# Mutating a minibinder against a bacterial nucleotidyltransferase domain-containing protein

The target is a bacterial nucleotidyltransferase domain-containing protein: MEIHQDLINKVKDVVLKFDPDASIILYGSRARGNYSPESDWDFLILLHRNINDQIKTELRHNLYEIEWETGEVISSIIHKHTEWINPRNKITPFYNEVTNEGISI

The starting minibinder: MERLLELLKELFFQLMDVVQRLEDRGYVSDSGREFLREIRRLNAEGRTSTNKSEIREFIERIIRAGEKFTARAFGNEELAEILERAKRRLAAA

A model of the two together, with the target as the first chain:
């Protein structure tokens, strides 16, 4: 079994338990395929529920458990889906990176 | 050995919580993002160590990095308290 798929499955399990409608997008060097073993795993997590600091902390704590278990570095950006699709984001370098290179998991 | 690994894990979670909240609120500079990457990498290296001296060194490096970042964050009280507790626990271990 590919170890990268195991990590991806763990992240999906954590996030979808939080919000079954969530979108999870891998971006950065892991999505481009131009990475080293030390490269971060970069995820954009789009929730359809309302979010606040407590919810983000709780979700991130579950992701930290995956980091502890695997030794991988997991970086997460958590937004509400409706905020992400706001047209003002389309001009940002980050939006373009995710749109052009991101992989929906 | 187990106490040091527990301290490492707890310190990691506590620091990540505070700095990620600052980042979410837009209070993060390039140094804050660099600090997040540093504590993640130091934690990943320390969690598999079988040597008490190595684990202690990783915890000390995280504390030093945190003190440097705290100074740039205008003495954030929550970070300072986390780091002071970690120092006391490390000395007692």
């Amino acid at each position: 079994m590919e170890i990268h798929q195991d990590l991806i499955n763990k992240v999906k399990d954590v996030v979808l338990k939080f919000d079954p409608d969530a979108s999870i997008i891998l971006y950065g060097s892991r999505a481009r395929g131009n990475y080293s073993p030390e490269s971060d795993w970069d995820f954009l997590i789009l929730l359809h529920r309302n979010i606040n600091d407590q919810i983000k902390t709780e979700l991130r704590h579950n992701l930290y458990e995956i980091e502890w278990e695997t030794g991988e570095v997991i970086s997460s950006i958590i937004h509400k889906h409706t905020e992400w699709i706001n047209p003002r984001n389309k001009i940002t370098p980050f939006y373009n990176e995710v749109t052009n290179e991101g992989i929906s998991i | 050995m187990e106490r040091l690994l527990e301290l490492l894990k707890e310190l990691f979670f506590q620091l990540m919580d505070v700095v990620q909240r600052l980042e979410d609120r837009g209070y993060v500079s390039d140094s804050g993002r660099e600090f997040l990457r540093e504590i993640r990498r130091l934690n990943a290296e320390g969690r598999t160590s079988t040597n008490k001296s190595e684990i202690r060194e990783f915890i000390e490096r995280i504390i030093r990095a945190g003190e440097k970042f705290t100074a740039r964050a205008f003495g954030n009280e929550e970070l300072a308290e986390i780091l002071e507790r970690a120092k006391r626990r490390l000395a007692a271990a």

Every structure and outcome here is a computed view of the interface, and none has been measured in a lab.

## Q20E/N43F

On the binder, Q20 in helix 1 lies against target R60, and N43 in helix 2 against target W68. The candidate is predicted to perform like the starting design, which remains the incumbent.

Binder E20 still meets target R60 but forms no salt bridge, and F43 finds no stable partner. Neither the added charge nor the ring appears to be put to use.

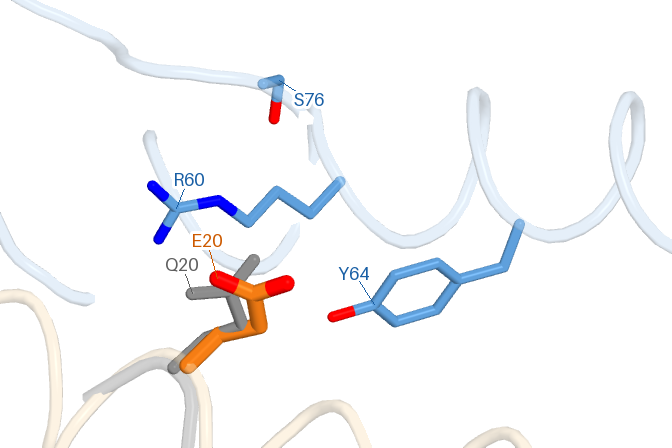
Binder Q20E near target R60, Y64 and S76, with the old side chain gray, the new one orange and target residues blue. Only one of the repeated predictions is pictured each time, with dashes for its possible hydrogen bonds; the description keeps to bonds found in a majority of the models.

## D24E/R40Q

Binder D24 forms a salt bridge with target R60. Binder R40 pairs with target E67, touches V73 and hydrogen-bonds to the I74 backbone. The candidate is expected to engage the target less tightly than the incumbent does.

Binder E24 keeps its bridge but sits near the like charge of target D53. Binder Q40 hydrogen-bonds to target E67 and loses the backbone bond. Either change could account for the drop.

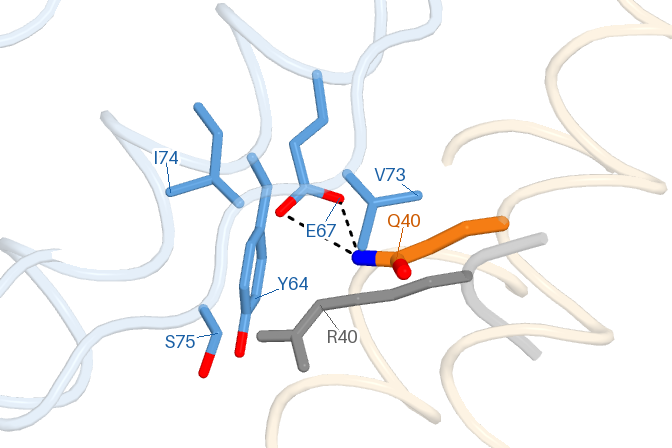
Binder R40Q beside target E67, V73 and I74.

## A44K

Binder A44, in helix 2, rests on target loop residue G71. A44K is predicted to be favorable for binding and is carried forward.

The lysine only grazes target G71, while binder M16 gains a backbone hydrogen bond with target Y64. The local contacts don't explain the gain, though a positive charge may suit this acidic part of the target.

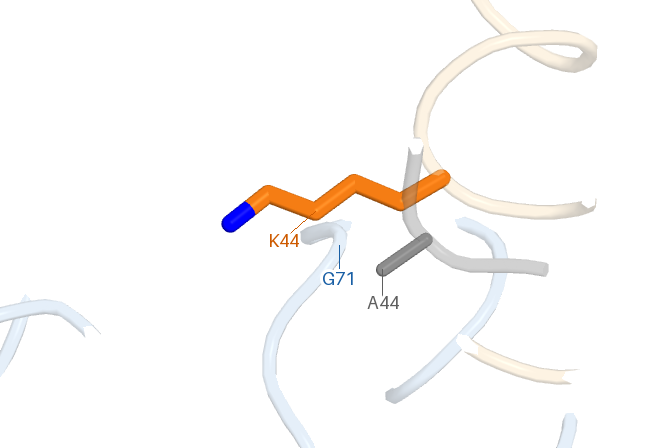
Binder A44K next to target G71.

## Q20Y/N43M

Binder Q20 and N43 still contact target R60 and W68, respectively. Modelling suggests that this pair enhances recognition of the target, and it joins A44K in the incumbent.

Binder Y20 spans target R60 and Y64, and binder M43 spans target E67 and W68. Each probably covers more surface than the amide it replaces, although neither can be credited alone.

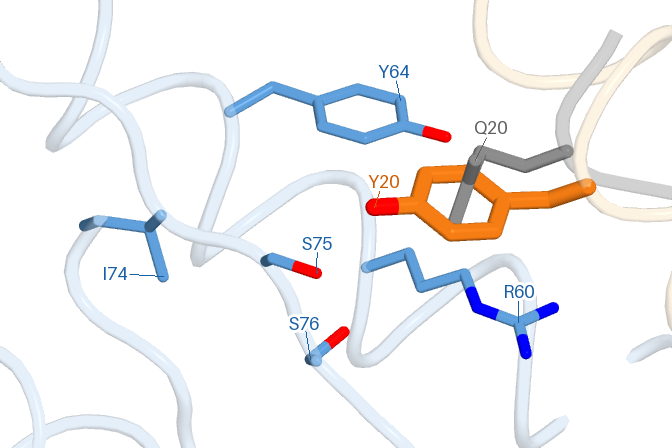
Binder Q20Y among target R60, Y64 and S76.

## L5R

Binder L5, early in helix 1, only brushes target W68. With L5R, the candidate likely ranks alongside the incumbent in predicted binding, so leucine stays.

The arginine lies against the tryptophan, a pairing that is often favorable. At the edge of the interface, the contact may be too exposed to add much.

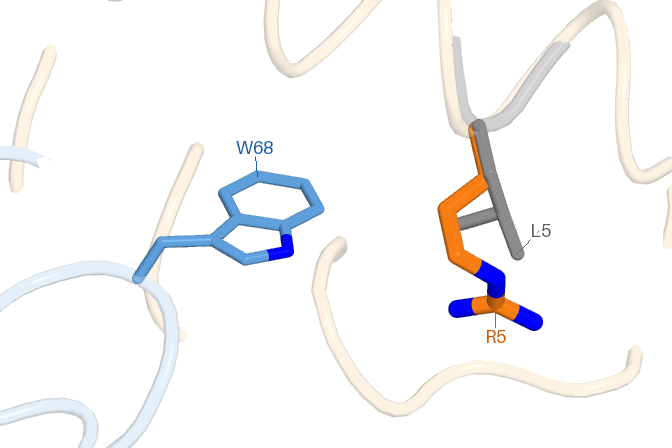
Binder L5R beside target W68.

## R21Q/R40D

Binder R21 hardly reaches target T57, while binder R40 holds target E67, V73 and the I74 backbone. The candidate is computed to perform like the incumbent and is not kept.

Binder D40 loses the salt bridge and backbone bond and puts an acid near target E67. New hydrogen bonds may compensate: binder Q21 to target T57, binder R33 to target S75, and binder Y20 to the target S76 backbone.

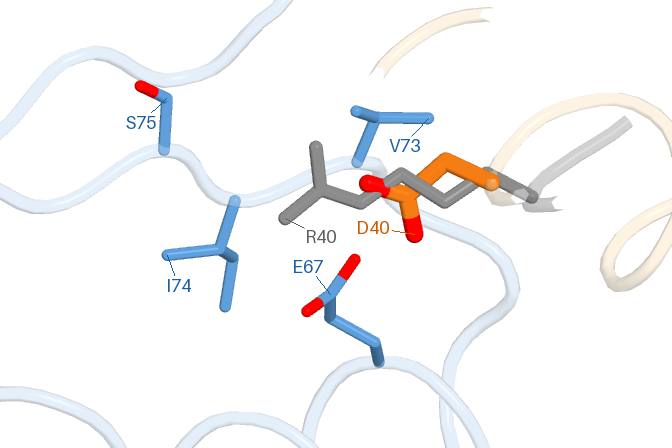
Binder R40D with target E67, V73, I74 and S75.

## L5I/D17L/D24W

Binder L5 skims target W68, binder D17 hydrogen-bonds to target H61 and Y64, and binder D24 pairs with target R60. The binder bearing these mutations is predicted to engage the target far less tightly than the incumbent does.

Binder I5 and L17 make nonpolar contacts, but the aspartates' hydrogen bonds and salt bridge are gone, and W24 has no lasting partner. Hydrophobic bulk seems a poor substitute along this polar stretch.

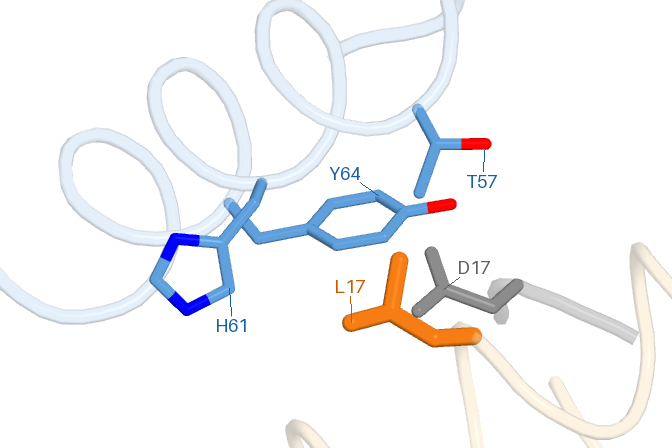
Binder D17L facing target T57, H61 and Y64.

## R25Y/R47D

Binder R25 makes marginal contact with target D53. Binder R47 touches target W68 and G71 and hydrogen-bonds to the backbone of target W68 and E69. The pair is predicted to be strongly unfavorable for binding.

Binder Y25 gains a hydrogen bond to target D53, but binder D47 loses the backbone bonds. A plausible cause is that the target helix ends here, exposing carbonyl oxygens that welcome a positive donor and repel a carboxylate.

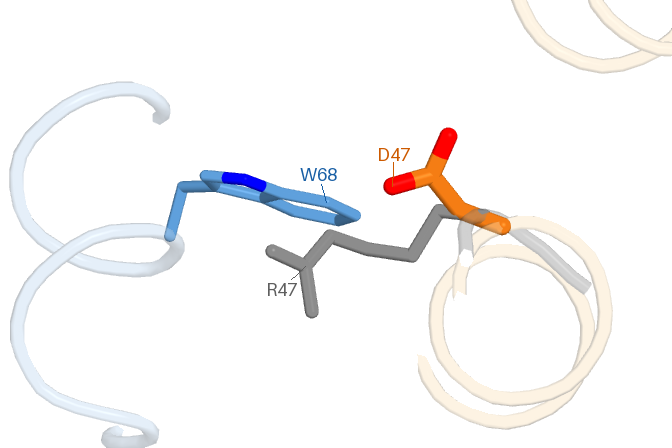
Binder R47D near target W68, with the old binder laid onto the new pose.

## M16F/R21N

Binder M16 leans on target Y64, and binder R21 just reaches target T57. Modelling suggests that these mutations hinder recognition of the target relative to the incumbent.

Both replacements keep much the same contacts, while target E67 trades binder M43 for binder F12. The contacts give no clear explanation, but a rigid ring may fit position 16 less well than flexible methionine.

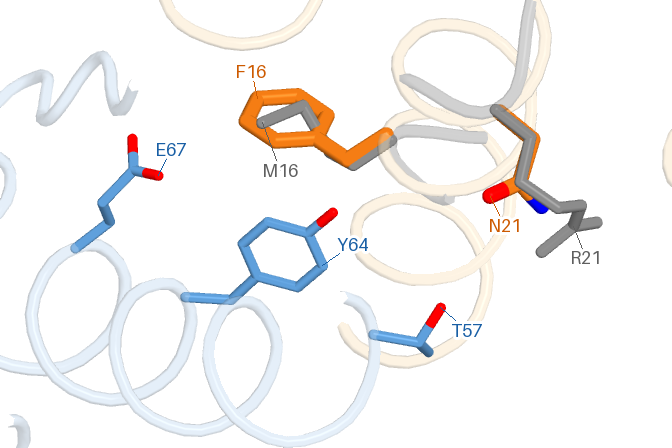
Binder M16F and R21N with target T57, Y64 and E67.

## L8K/F13Y/R47H

Binder L8 touches target W68, binder F13 lies across target H61, Y64 and E65, and binder R47 bonds to the backbone of target W68 and E69. With these mutations, the candidate likely ranks far below the incumbent in predicted binding.

Binder K8 still meets target W68, and binder Y13 hydrogen-bonds to target E65. Binder H47 bonds to the backbone of target W68 and G71, giving up E69. The cost could come from charging a hydrophobic position at 8, or from placing a shorter, mostly neutral residue at 47.

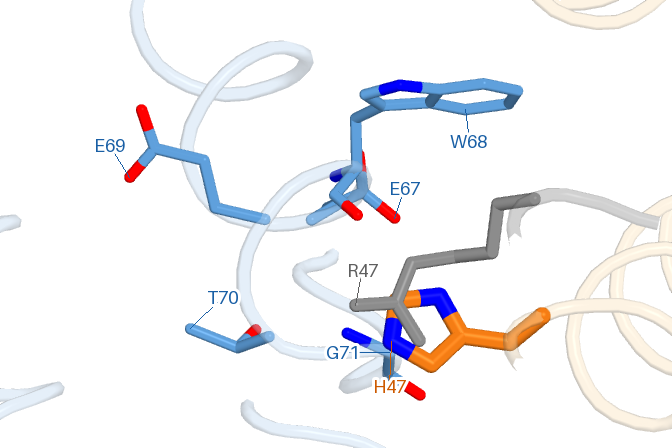
Binder R47H alongside target W68, E69, T70 and G71.

## V28G/R37K/R40Q

Binder V28, in a loop, and R37, in helix 2, have no consistent target partner. Binder R40 engages target E67, V73 and I74. The candidate is predicted to outperform the incumbent, and all three mutations are kept.

Binder K37 forms a salt bridge with target D40. Binder Q40 hydrogen-bonds to target E67 and, unlike in D24E/R40Q, keeps the bond to the target I74 backbone. Binder F12 also settles against target Y64 and E67. Glycine may let the helices seat differently, but the individual effects can't be separated.

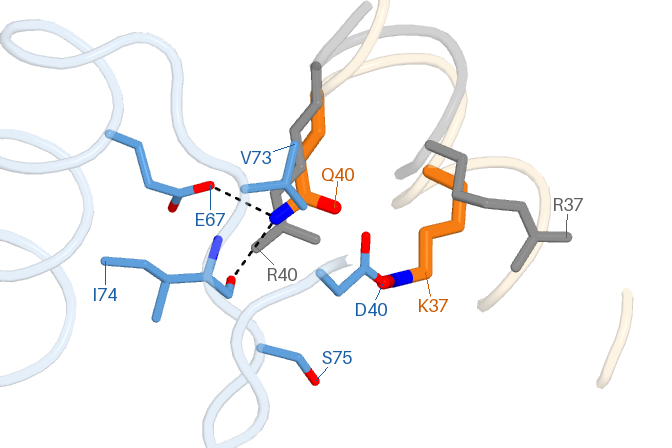
Binder R40Q and R37K with target D40, E67, V73 and I74.

## M16Y

Binder M16 sits against target Y64. The binder bearing M16Y is expected to engage the target far less tightly than the incumbent does.

The tyrosine keeps that contact and adds a hydrogen bond to target E67. Around it, however, binder F12 loses target E67, binder F13 loses target E65, and binder D17 loses its bond to target H61. As suspected with M16F, a ring here probably disturbs its neighbors, and this time the mutation is isolated.

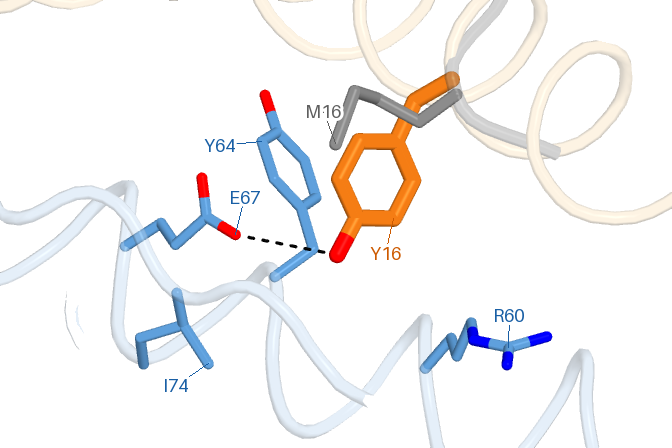
Binder M16Y amid target R60, Y64, E67 and I74.

## R47K

Binder R47 donates hydrogen bonds to the backbone of target W68 and E69. R47K is predicted to be neutral for binding, so the incumbent keeps arginine.

Lysine retains the bond to target W68, and binder D24 gains a salt bridge with target K56. A long, positive donor may be enough at 47, which would fit the poor showing of the candidates carrying aspartate or histidine.

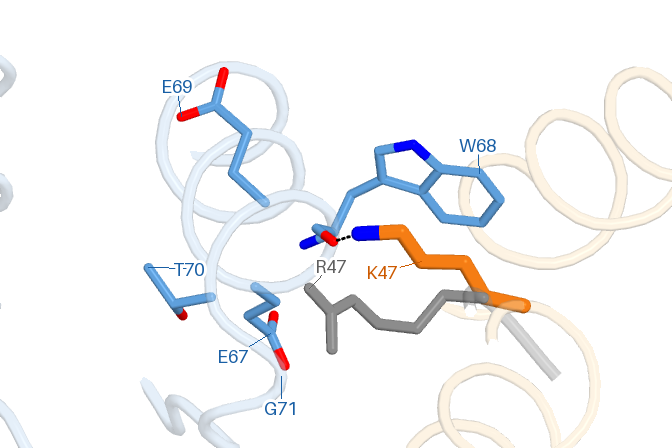
Binder R47K near target W68, E69 and G71.

## L36K

Binder L36, in helix 2, makes no sustained contact with the target. With L36K, the candidate likely ranks above the incumbent in predicted binding, and it takes over.

The lysine only brushes target S75, so direct contacts don't account for the gain. Swapping a hydrophobic side chain for a positive one may help at longer range against an acidic target.

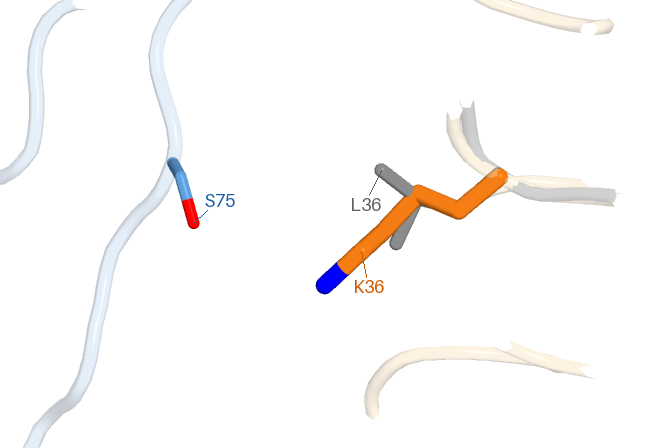
Binder L36K beside target S75.

## F13Y

Binder F13 covers target H61, Y64 and E65. The candidate is computed to perform like the incumbent, and phenylalanine stays.

Tyrosine adds hydrogen bonds to target E65 and the H61 backbone, which perhaps only repay the cost of taking its hydroxyl out of water. This also points toward L8K or R47H as the source of the drop with L8K/F13Y/R47H, although the background differs.

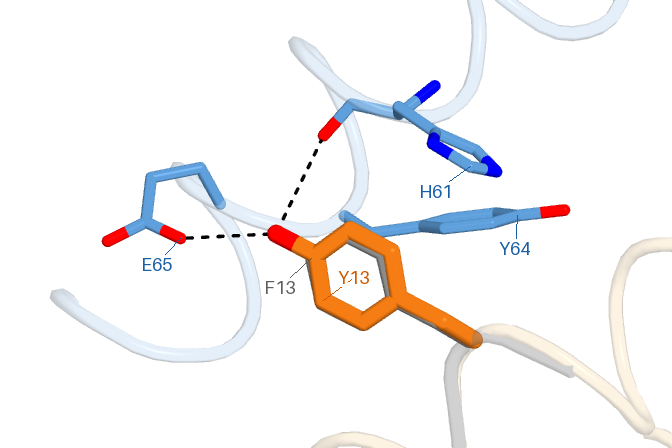
Binder F13Y against target H61, Y64 and E65.

## K9Y/F12N/K36N

Binder K9 pairs with target E65 and touches W68, binder F12 contacts target Y64 and E67, and binder K36 grazes target S75. The candidate is predicted to engage the target less tightly than the incumbent does.

Binder Y9 hydrogen-bonds to target H61 and E65, but the salt bridge is gone. Binder N12 keeps only target Y64, and binder N36 has no regular partner. Losing positive charge and the ring at 12 may outweigh the new bonds.

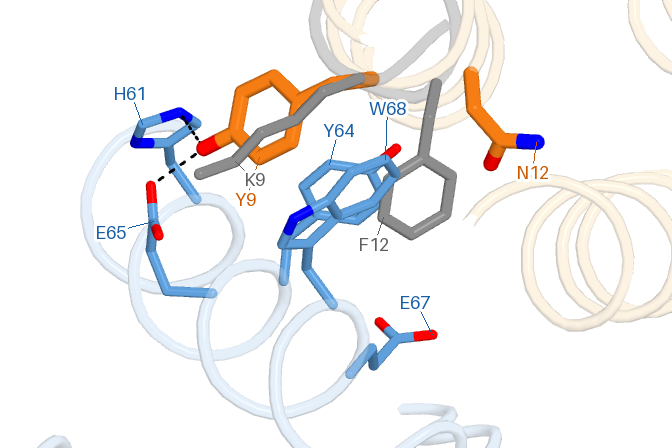
Binder K9Y and F12N with target H61, Y64, E65, E67 and W68.

## F13L/D17N/Q40M

Binder F13 spans target H61, Y64 and E65. Binder D17 hydrogen-bonds to target H61 and Y64, and binder Q40 to target E67 and the I74 backbone. The combination is predicted to be strongly unfavorable for binding, and the incumbent stands.

Binder L13 reaches only target Y64, binder N17 loses the hydrogen bonds, and binder M40 keeps only target V73. Thinning the contacts on both helices at once probably explains the large drop.

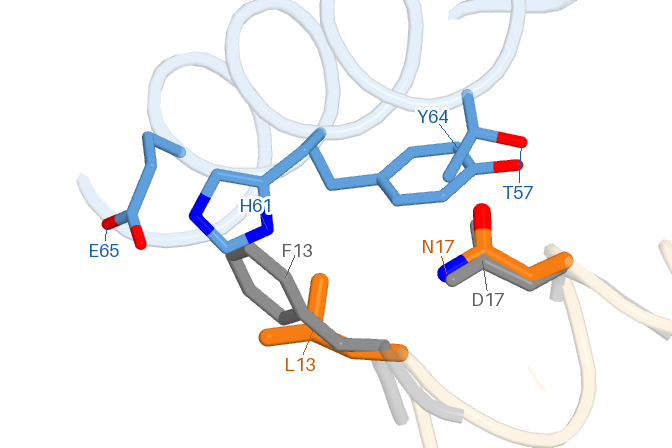
Binder F13L and D17N facing target T57, H61, Y64 and E65.

## Q20Y/V28G/L36K/R37K/R40Q/N43M/A44K

The best design overall carries these mutations and is predicted to bind far better than the start, with a confidently modelled interface.

Its sequence: MERLLELLKELFFQLMDVVYRLEDRGYGSDSGREFKKEIQRLMKEGRTSTNKSEIREFIERIIRAGEKFTARAFGNEELAEILERAKRRLAAA

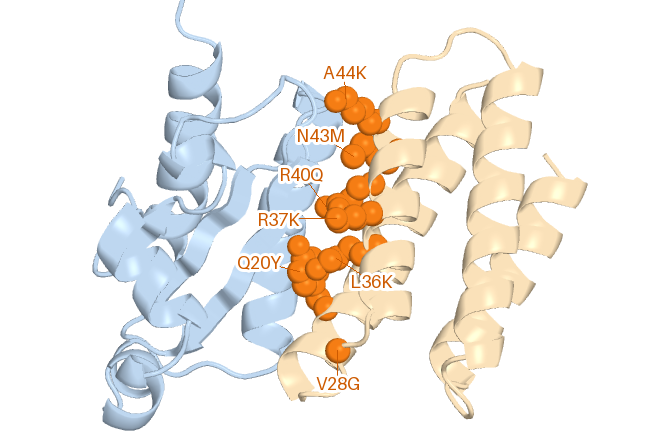
The whole final complex, with the target pale blue, the binder pale orange and side chains that differ from the start as orange spheres.

## What this target wants from a binder

The predictions favor a close hydrophobic fit around target Y64 and W68. Binder F12, F13, M16 and Y20 surround the tyrosine, while binder L8, K9, M43 and R47 cover the tryptophan. Binder position 13 accepts phenylalanine or tyrosine, but 16 prefers methionine to either ring. Tyrosine at 20 and methionine at 43 are supported as a pair.

Around that patch, the favored designs keep specific polar partners: binder K9 with target E65, binder D17 with target H61 and Y64, and binder D24 with target R60. Binder position 47 suits arginine or lysine, which can reach the backbone at the end of the target helix. Binder position 40 is more tolerant, with either arginine or glutamine able to link target E67 to the I74 backbone. Lysines at binder 36 and 44 each improve predicted binding despite little direct contact.

The predictions argue against aromatic bulk at binder 16. From combined mutations, they also caution against hydrophobic replacements for binder D17 and D24, and against a short or acidic residue at 47. They give little reason to chase an extra hydrogen bond, especially one that costs the neighboring residues their contacts.